# Side-chain changes at a minibinder interface with a Vibrio DUF4136 protein

The binder covers a surface of helices and neighbouring loops on a DUF4136 domain-containing protein from Vibrio, where hydrophobic side chains lie among polar and acidic ones. It is a 92-residue minibinder with three helices and two strands. All structures and binding effects described here are computed predictions, not experimental findings.

Target sequence: MKYKLSLLVGALWLAGCAGSTPYTYYVQPTPLVAEQSTYALGKVTVHLSLGDGAIEGDRTFASEQELQQEFNQYLQHYLKQSGYLAKNVASADAVIDVDIGFKRTFNMGGHSLNKPEVTHNVVLSKDGTKLASFQNGPYLTKYAYLEDLSVDLEIASFNWDAQDEPRDVDLVSKLLVDEIVQIGE

Starting binder sequence: MEYEDKYLDEKIASKRTKKSLKEAKKNKKYAKFNVYVDGKSKKVNFEEFVKLTLEEAKELIELLEKEPQTKEIKRLLRIAKRIKKELEKELQ

Here is the predicted structure of the unmutated complex.
């Protein structure tokens, strides 16, 4: 009864389905090797959209350009931290081009955020030749169990705001790097 | 750029929750509120939003009380109980 009607303020019910969506390689088995290939970060493109409750002309939250810069910084950081950032483009096994759909959602009329709806499309290429590609989404951000509970409480209390949105960018960037480094045999 | 979690305490959470509820109740632009059920967005009115949020806070408290009572779980419990109290005041 109450478990059948167990509703979470947006964040407590992470909006994605529990499973992952299927990934699609471009055409052929890729020459990339999981946990061995190294990468250079190429173009990072963010397409910001605003969900219900957005206030026209509001500048409280990061712009599309600012989100692109944040994703670029976090992606570079995680590639370097994980050990898969190539020394330069020439030595890289592939260049990463990322296209991110980022839908900013609100739980209360433009004043507080819910979890964003994200899509991503990744293309891995070398010297103009596509070696792999995949896409995922739409999904909502989901943090590790205890952190997700904390995020859910912050959202439920109207405390998820512009200062917290970089945590969503961080999470998605780590997800992307983790997926990229597993490409290949 | 690394993002570090800025620790939200229960006093700050209580004050922000109170302010946000007052603003939401007065503002007709907030006539519909988003909640997520099984990963899908559903729009509800303010009274339903507060009631559903209160039920989720109660359920979260029950889950947290079943966890090992580490410092982090105790912190989350304090926050959840403060949020519950503010939501109960709104419904009285």
């Amino acid at each position: 009864m109450k478990y059948k009607l167990s509703l979470l303020v947006g964040a407590l019910w992470l909006a994605g389905c529990a499973g992952s969506t299927p990934y699609t390689y471009y055409v052929q088995p890729t020459p990339l090797v999981a946990e061995q290939s190294t990468y250079a970060l190429g173009k990072v493109t963010v397409h910001l959209s605003l969900g219900d409750g957005a206030i026209e002309g509001d500048r409280t939250f990061a712009s599309e350009q600012e989100l692109q810069q944040e994703f670029n910084q976090y992606l570079q950081h995680y590639l370097k931290q994980s050990g898969y950032l190539a020394k330069n483009v020439a030595s890289a096994d592939a260049v990463i081009d990322v296209d991110i759909g980022f839908k900013r959602t609100f739980n209360m009329g433009g004043h507080s955020l819910n979890k964003p709806e994200v899509t991503h499309n990744v293309v891995l290429s070398k010297d103009g030749t596509k070696l792999a590609s995949f896409q995922n989404g739409p999904y909502l951000t989901k943090y590790a169990y205890l952190e997700d509970l904390s995020v859910d409480l912050e959202i439920a209390s109207f405390n998820w705001d512009a200062q917290d949105e970089p945590r969503d960018v961080d999470l998605v960037s780590k997800l992307l790097v983790d997926e990229i480094v597993q490409i290949g045999e | 750029m690394e993002y570090e979690d800025k620790y939200l305490d229960e006093k700050i959470a209580s004050k922000r929750t109170k302010k946000s509820l007052k603003e939401a109740k007065k503002n007709k632009k907030y006539a519909k509120f988003n909640v997520y059920v099984d990963g899908k967005s559903k729009k509800v009115n303010f009274e339903e939003f507060v009631k559903l949020t209160l039920e989720e806070a109660k359920e979260l408290i029950e889950l947290l009380e079943k966890e090992p009572q580490t410092k982090e779980i105790k912190r989350l419990l304090r926050i959840a109980k403060r949020i519950k109290k503010e939501l109960e005041k709104e419904l009285q």

Each trial mutates the best design so far, called the incumbent, and is compared with it. Mutations always refer to the binder.

## The amino-terminal loop, strand 1 and helices 2 and 3

The first trial is Y3D+I83S. The binder's Tyr3, in the amino-terminal loop, rests against target Arg167, while its Ile83, in helix 3, lies on target Leu153 and Ser157. The variant is predicted to stick about as well as the incumbent. Asp3 has no lasting partner, and Ser83 keeps only Ser157. The binder shifts and forms hydrogen bonds with target Asn107 and Asn159, which may offset the losses.

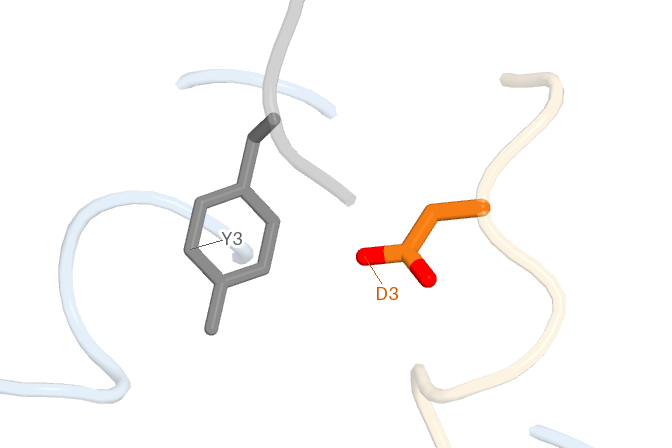
Y3D, with the old binder laid onto the new pose and the old side chain gray, the new one orange; target residues, blue in close-ups, are too distant to be drawn here. Only one of the repeated predictions is pictured each time, with dashes for its possible hydrogen bonds; some don't hold up in repeat predictions, and the text doesn't count them.

E2Q+E62T replaces glutamates in the same loop and in helix 2, neither in steady contact with the target. Following these mutations, the complex shows essentially unchanged predicted binding. Gln2 only grazes target Tyr74 and Asp170, and Thr62 finds no partner, so the removed charges probably matter little.

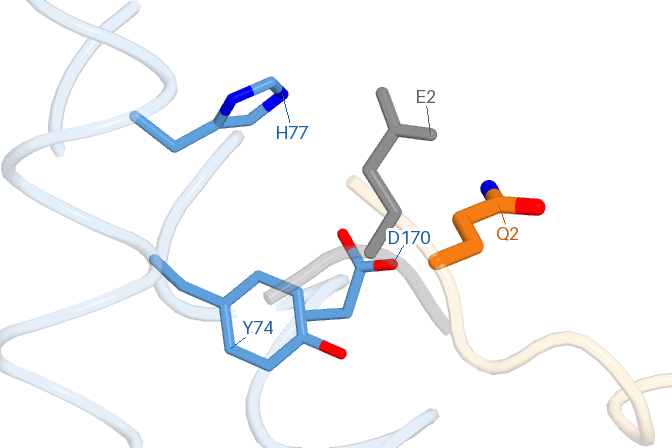
E2Q with target Tyr74, His77 and Asp170.

R75Q alters a helix 3 arginine that has no regular target contact. In a word, the prediction is neutral. Gln75 is equally unengaged, although the binder shifts and its Asp5 gains a hydrogen bond to target Ser150.

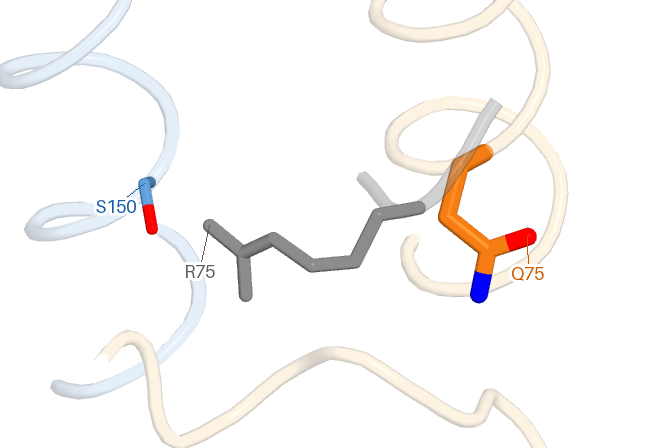
R75Q with target Ser150.

Y36M removes a strand 1 ring that lies against target Asn114 and Leu140. The binder bearing it is expected to hold about as well as the incumbent. Met36 merely brushes target Leu8, suggesting that the ring's original contacts are dispensable.

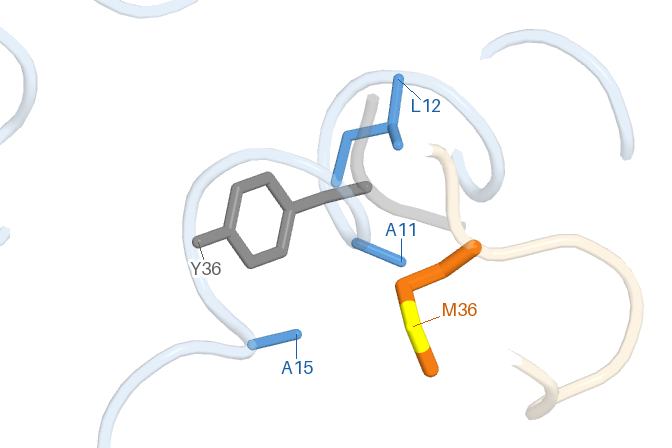
Y36M, with the old binder laid onto the new pose, and target Ala11, Leu12 and Ala15.

F33Y adds a hydroxyl to another strand 1 ring, which sits on target Met108. Modelled binding is about the same afterwards. Tyr33 meets target Phe158 instead, plausibly trading one hydrophobic contact for another.

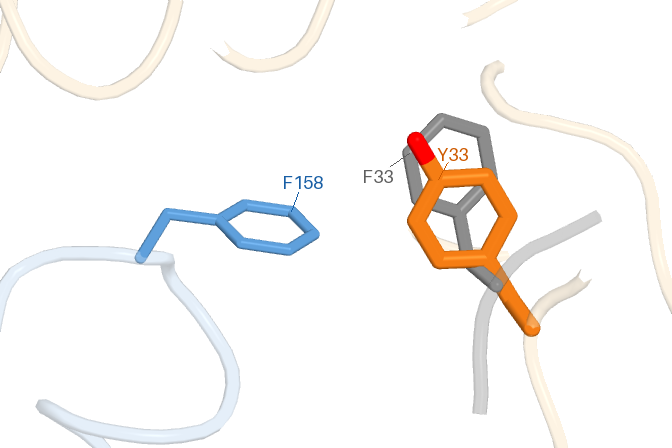
F33Y, with the old binder laid onto the new pose, and target Phe158.

M1E+E56F changes the binder's first residue, which touches target Tyr74, and a helix 2 glutamate lying against target Leu7 and Leu8. The computed verdict is neutral. Glu1 loses the tyrosine contact, while Phe56 settles against target Asp152 and Leu153. A loss and a gain could cancel, but the pair cannot be separated here.

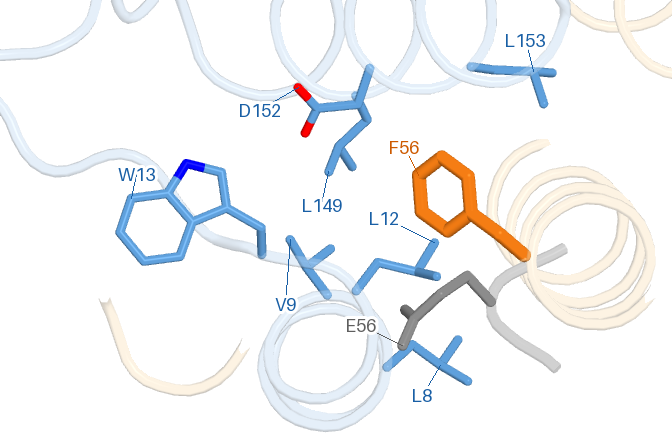
E56F with target residues including Leu8, Leu149, Asp152 and Leu153.

Y3R+E56R puts arginines in place of the tyrosine on target Arg167 and the glutamate on target Leu7 and Leu8. This binder is predicted to stick about as well as the incumbent. The pose shifts, Arg3 has no stable contact, and Arg56 only just reaches target Asp152, perhaps too loosely to profit from the opposite charge.

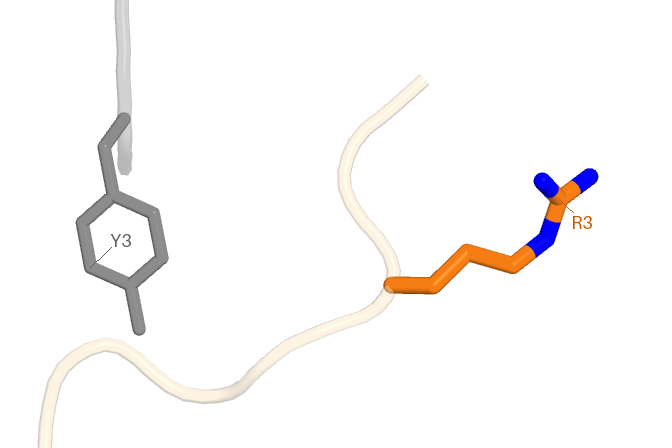
Y3R, with the old binder laid onto the new pose and no target residue close enough to draw.

M1L exchanges the methionine on target Tyr74 for a branched hydrophobic residue. The complex shows little change in predicted binding. Leu1 keeps Tyr74 and adds target Gln73, as might be expected of a conservative substitution at a chain end. The starting design is still the incumbent.

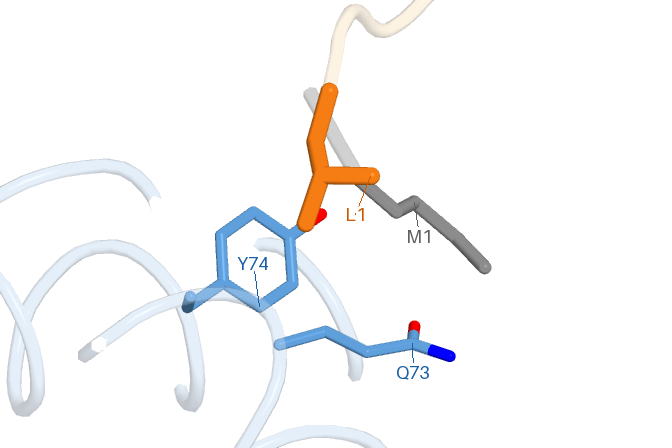
M1L with target Gln73 and Tyr74.

## Helix 1 and the target's Met108 and Phe158

E2R+S20V reverses the charge of the unengaged Glu2 and replaces a helix 1 serine that touches target Phe158. In a word, the prediction is better, and both mutations are carried forward. Arg2 has no steady partner, but Val20 contacts both target Met108 and Phe158. The binder shifts, bringing its Arg16 and Thr17 onto Phe158, with Arg16 also hydrogen-bonding to that residue's backbone. A small nonpolar side chain should suit this hydrophobic patch better than a hydroxyl, so Val20 is the likelier contributor, though no trial isolates it.

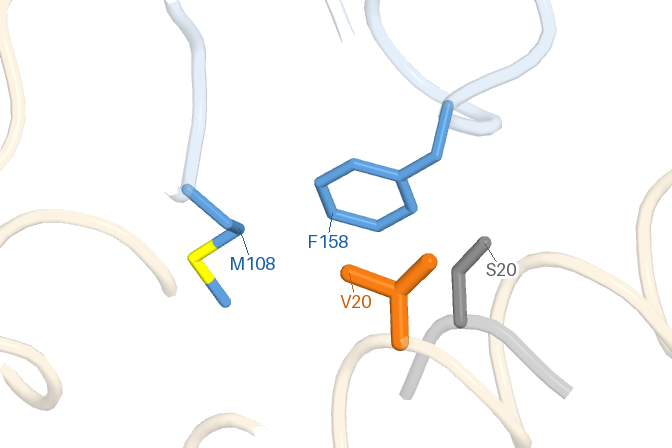
S20V with target Met108 and Phe158.

R16Y replaces the helix 1 arginine that now bonds to the backbone of target Phe158 and lies against both Phe158 and Asn159. The binder bearing it is predicted to stick less well than the incumbent. Tyr16 retains only the Asn159 contact. The long, flexible arginine apparently combines packing and hydrogen bonding in a way the rigid ring cannot.

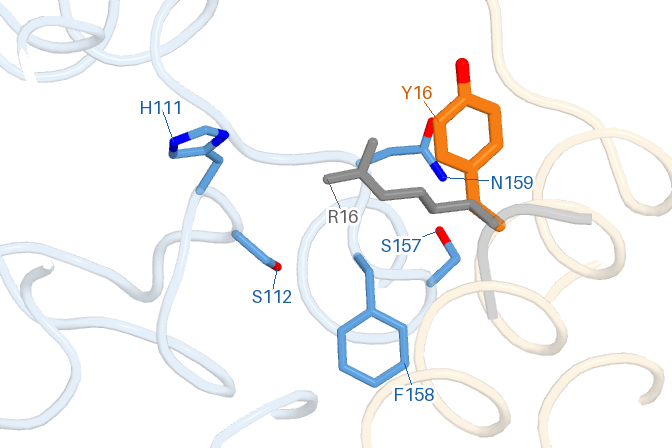
R16Y with target residues including Ser157, Phe158 and Asn159.

V20F+L52I enlarges the valine on target Met108 and Phe158 and alters a helix 2 leucine that now has no steady contact. Following these mutations, modelled binding is impaired. Phe20 touches the same partners, and Ile52 skims target Tyr3. The binder's Arg16 stops packing against Phe158 and gains a hydrogen bond to Asn159. The larger ring may crowd the patch, but an effect of Ile52 cannot be excluded.

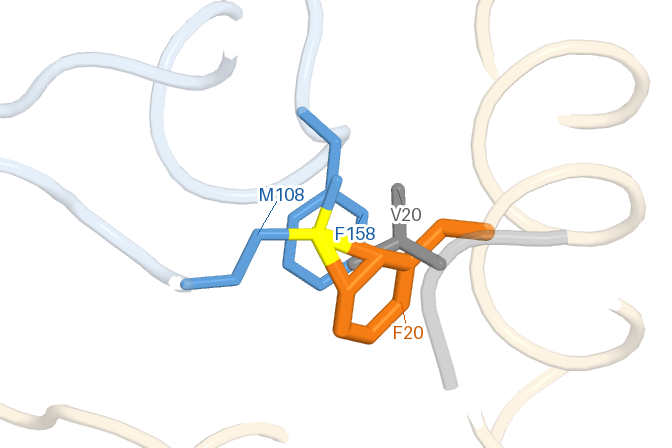
V20F with target Met108 and Phe158.

## Helix 2 and the binder's loops

E48W introduces a bulky aromatic residue in helix 2, where the glutamate makes no lasting target contact. The prediction is far worse. No reliable pose emerges, so contacts cannot explain the result. Tryptophan might obstruct docking or disturb the binder itself; in either case, a position without contacts is not necessarily free to change.

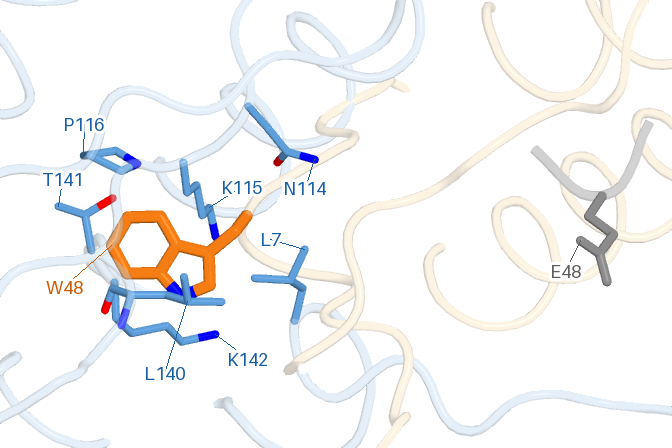
E48W laid onto the earlier design's pose, with target residues including Leu7, Asn114, Leu140 and Lys142.

Y3H returns to the amino-terminal loop, where the tyrosine now spans target Pro166, Arg167 and Asp170. This binder is expected to hold about as well as the incumbent. His3 keeps only Arg167. Together with the aspartate and arginine variants, this suggests that the position contributes little.

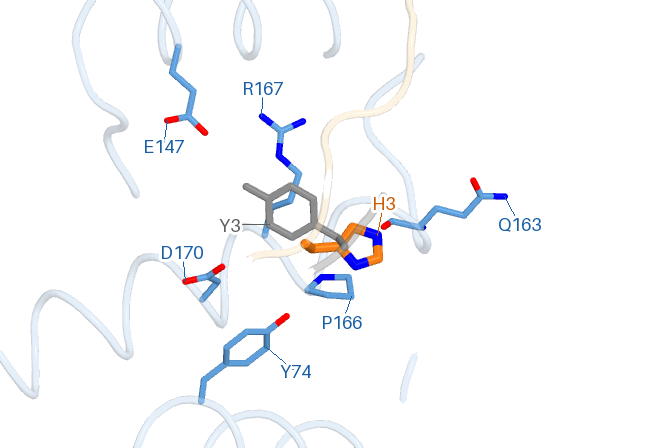
Y3H with target residues including Pro166, Arg167 and Asp170.

D38Q removes a charge from the loop between the binder's strands, at a residue with no regular target partner. Predicted binding is essentially unchanged. Gln38 also stays unengaged, which probably explains the indifference.

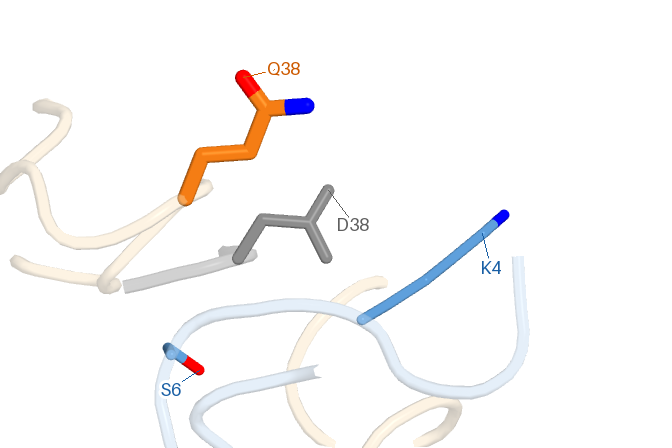
D38Q with target Lys4 and Ser6.

D38F replaces the same unengaged aspartate with an aromatic ring. The computed result, in a word, is neutral. Phe38 makes only glancing contact with target Ser6 and Val9, apparently too little for its hydrophobic surface to count.

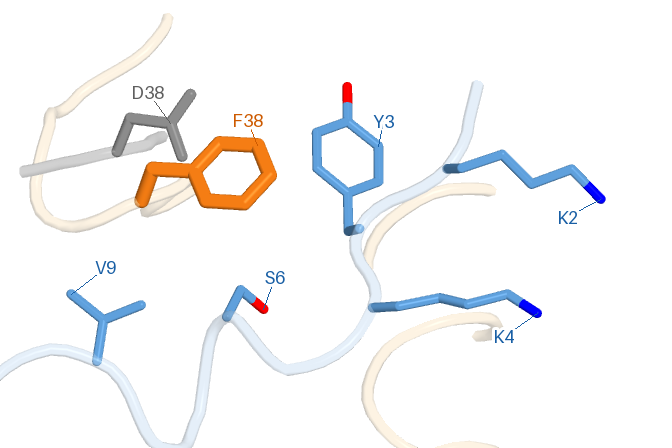
D38F with target residues including Ser6 and Val9.

E56R is next tried alone. In the incumbent, Glu56 touches target Leu8 and sits close to the like charge of target Asp152. The binder bearing E56R is predicted to stick better, and it becomes the incumbent. Arg56 forms a salt bridge with Asp152, plausibly turning repulsion into attraction. In the earlier, neutral trial, this arginine came with Y3R, lacked E2R+S20V and formed no such bridge. Phenylalanine, paired with M1E, also brought no predicted gain, so the benefit seems to require a well-placed positive charge beyond simply removing the acid.

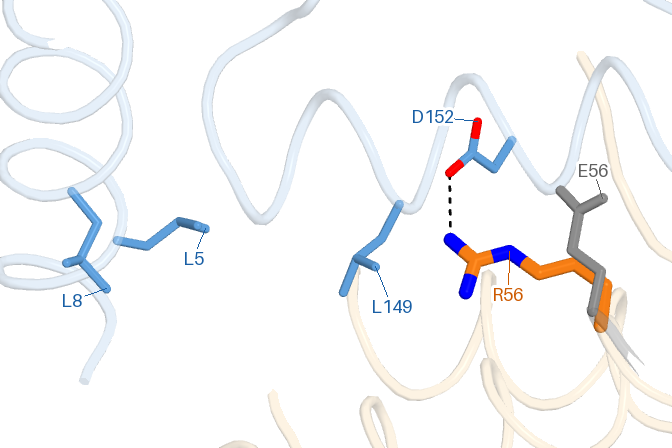
E56R with target Leu5, Leu8, Leu149 and Asp152.

T53K lengthens a helix 2 residue one turn away, where threonine rests on target Ala156. Following this mutation, the complex shows improved predicted binding, and it is carried forward. Lys53 hydrogen-bonds to target Asn107, including its backbone, and lies against Phe158. Its reach probably lets the hydrocarbon stem cover the ring while the amino group finds polar partners. Elsewhere, the binder's Asn34 and Tyr36 engage target Asp52 and its Lys6 meets target Gln163, although its Leu21 leaves Phe158.

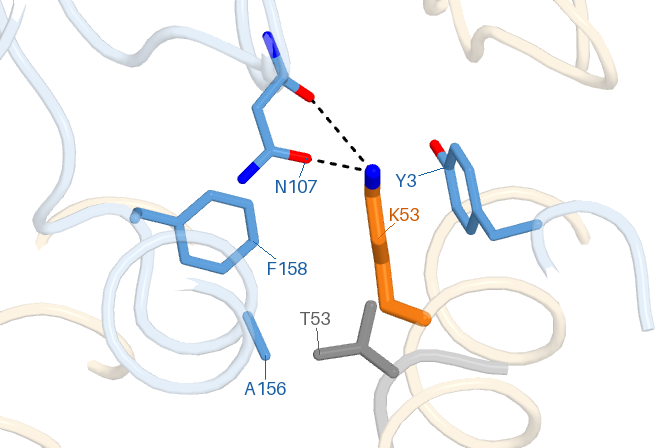
T53K with target Tyr3, Asn107, Ala156 and Phe158.

L63M changes a helix 2 leucine that scarcely reaches target Leu149. The prediction is neutral, and the incumbent stands. Met63 reaches it no better. Helix 1 picks up contacts with target His111 while the binder's Lys6 loses target Gln163, with no evident net effect.

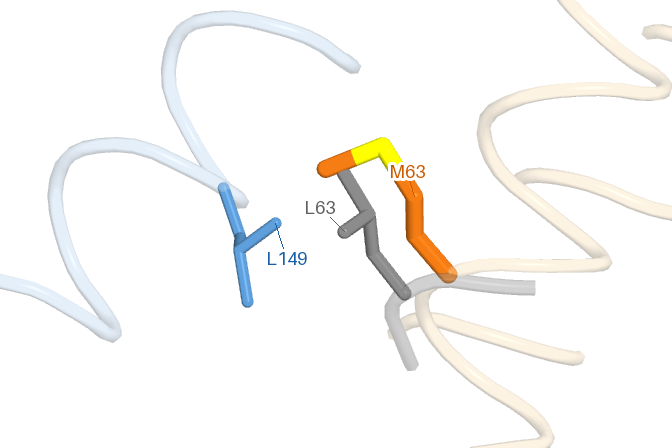
L63M with target Leu149.

## The interface as a whole

The best design carries E2R+S20V+T53K+E56R. It is predicted to bind far better than the starting design, and its interface is modelled with confidence.

Final binder sequence: MRYEDKYLDEKIASKRTKKVLKEAKKNKKYAKFNVYVDGKSKKVNFEEFVKLKLERAKELIELLEKEPQTKEIKRLLRIAKRIKKELEKELQ

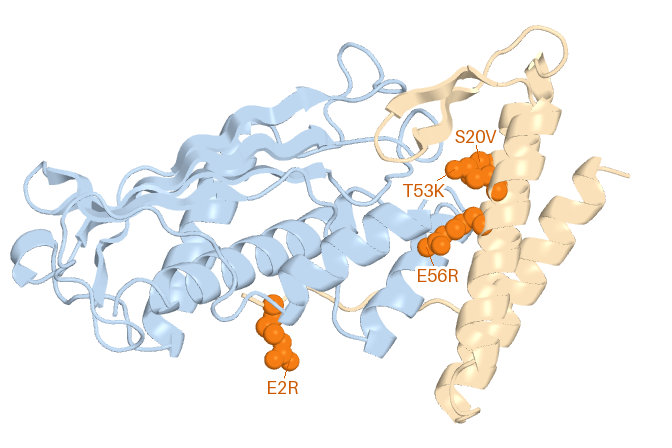
The whole final complex, with the target pale blue, the binder pale orange and the side chains that differ from the start as orange spheres.

The predictions favor a binder that surrounds the target's Met108 and Phe158 with well-fitted side chains. At binder position 20 this appears to mean a small hydrophobic residue such as valine, although that mutation is only tested in a pair. Positions 16 and 53 favor long basic residues, arginine and lysine respectively, that lie against Phe158 while hydrogen-bonding to the target's backbone. Position 56 favors an arginine placed to pair with target Asp152.

Around these, the final model has binder Phe33 and Phe49 on target Met108, binder Leu60, Leu76 and Ile79 on target Leu153, and binder Lys6 in salt bridges with target Glu154, Asp161 and Asp164. Of these binder residues, only Phe33 is mutated in a trial, so the importance of the others is inferred from the structure. Binder positions 1, 3, 38, 63 and 75 appear tolerant of the changes tried.

The predictions argue against tyrosine at binder position 16, phenylalanine at 20 together with isoleucine at 52, an acid facing target Asp152 and, most strongly, tryptophan at binder position 48.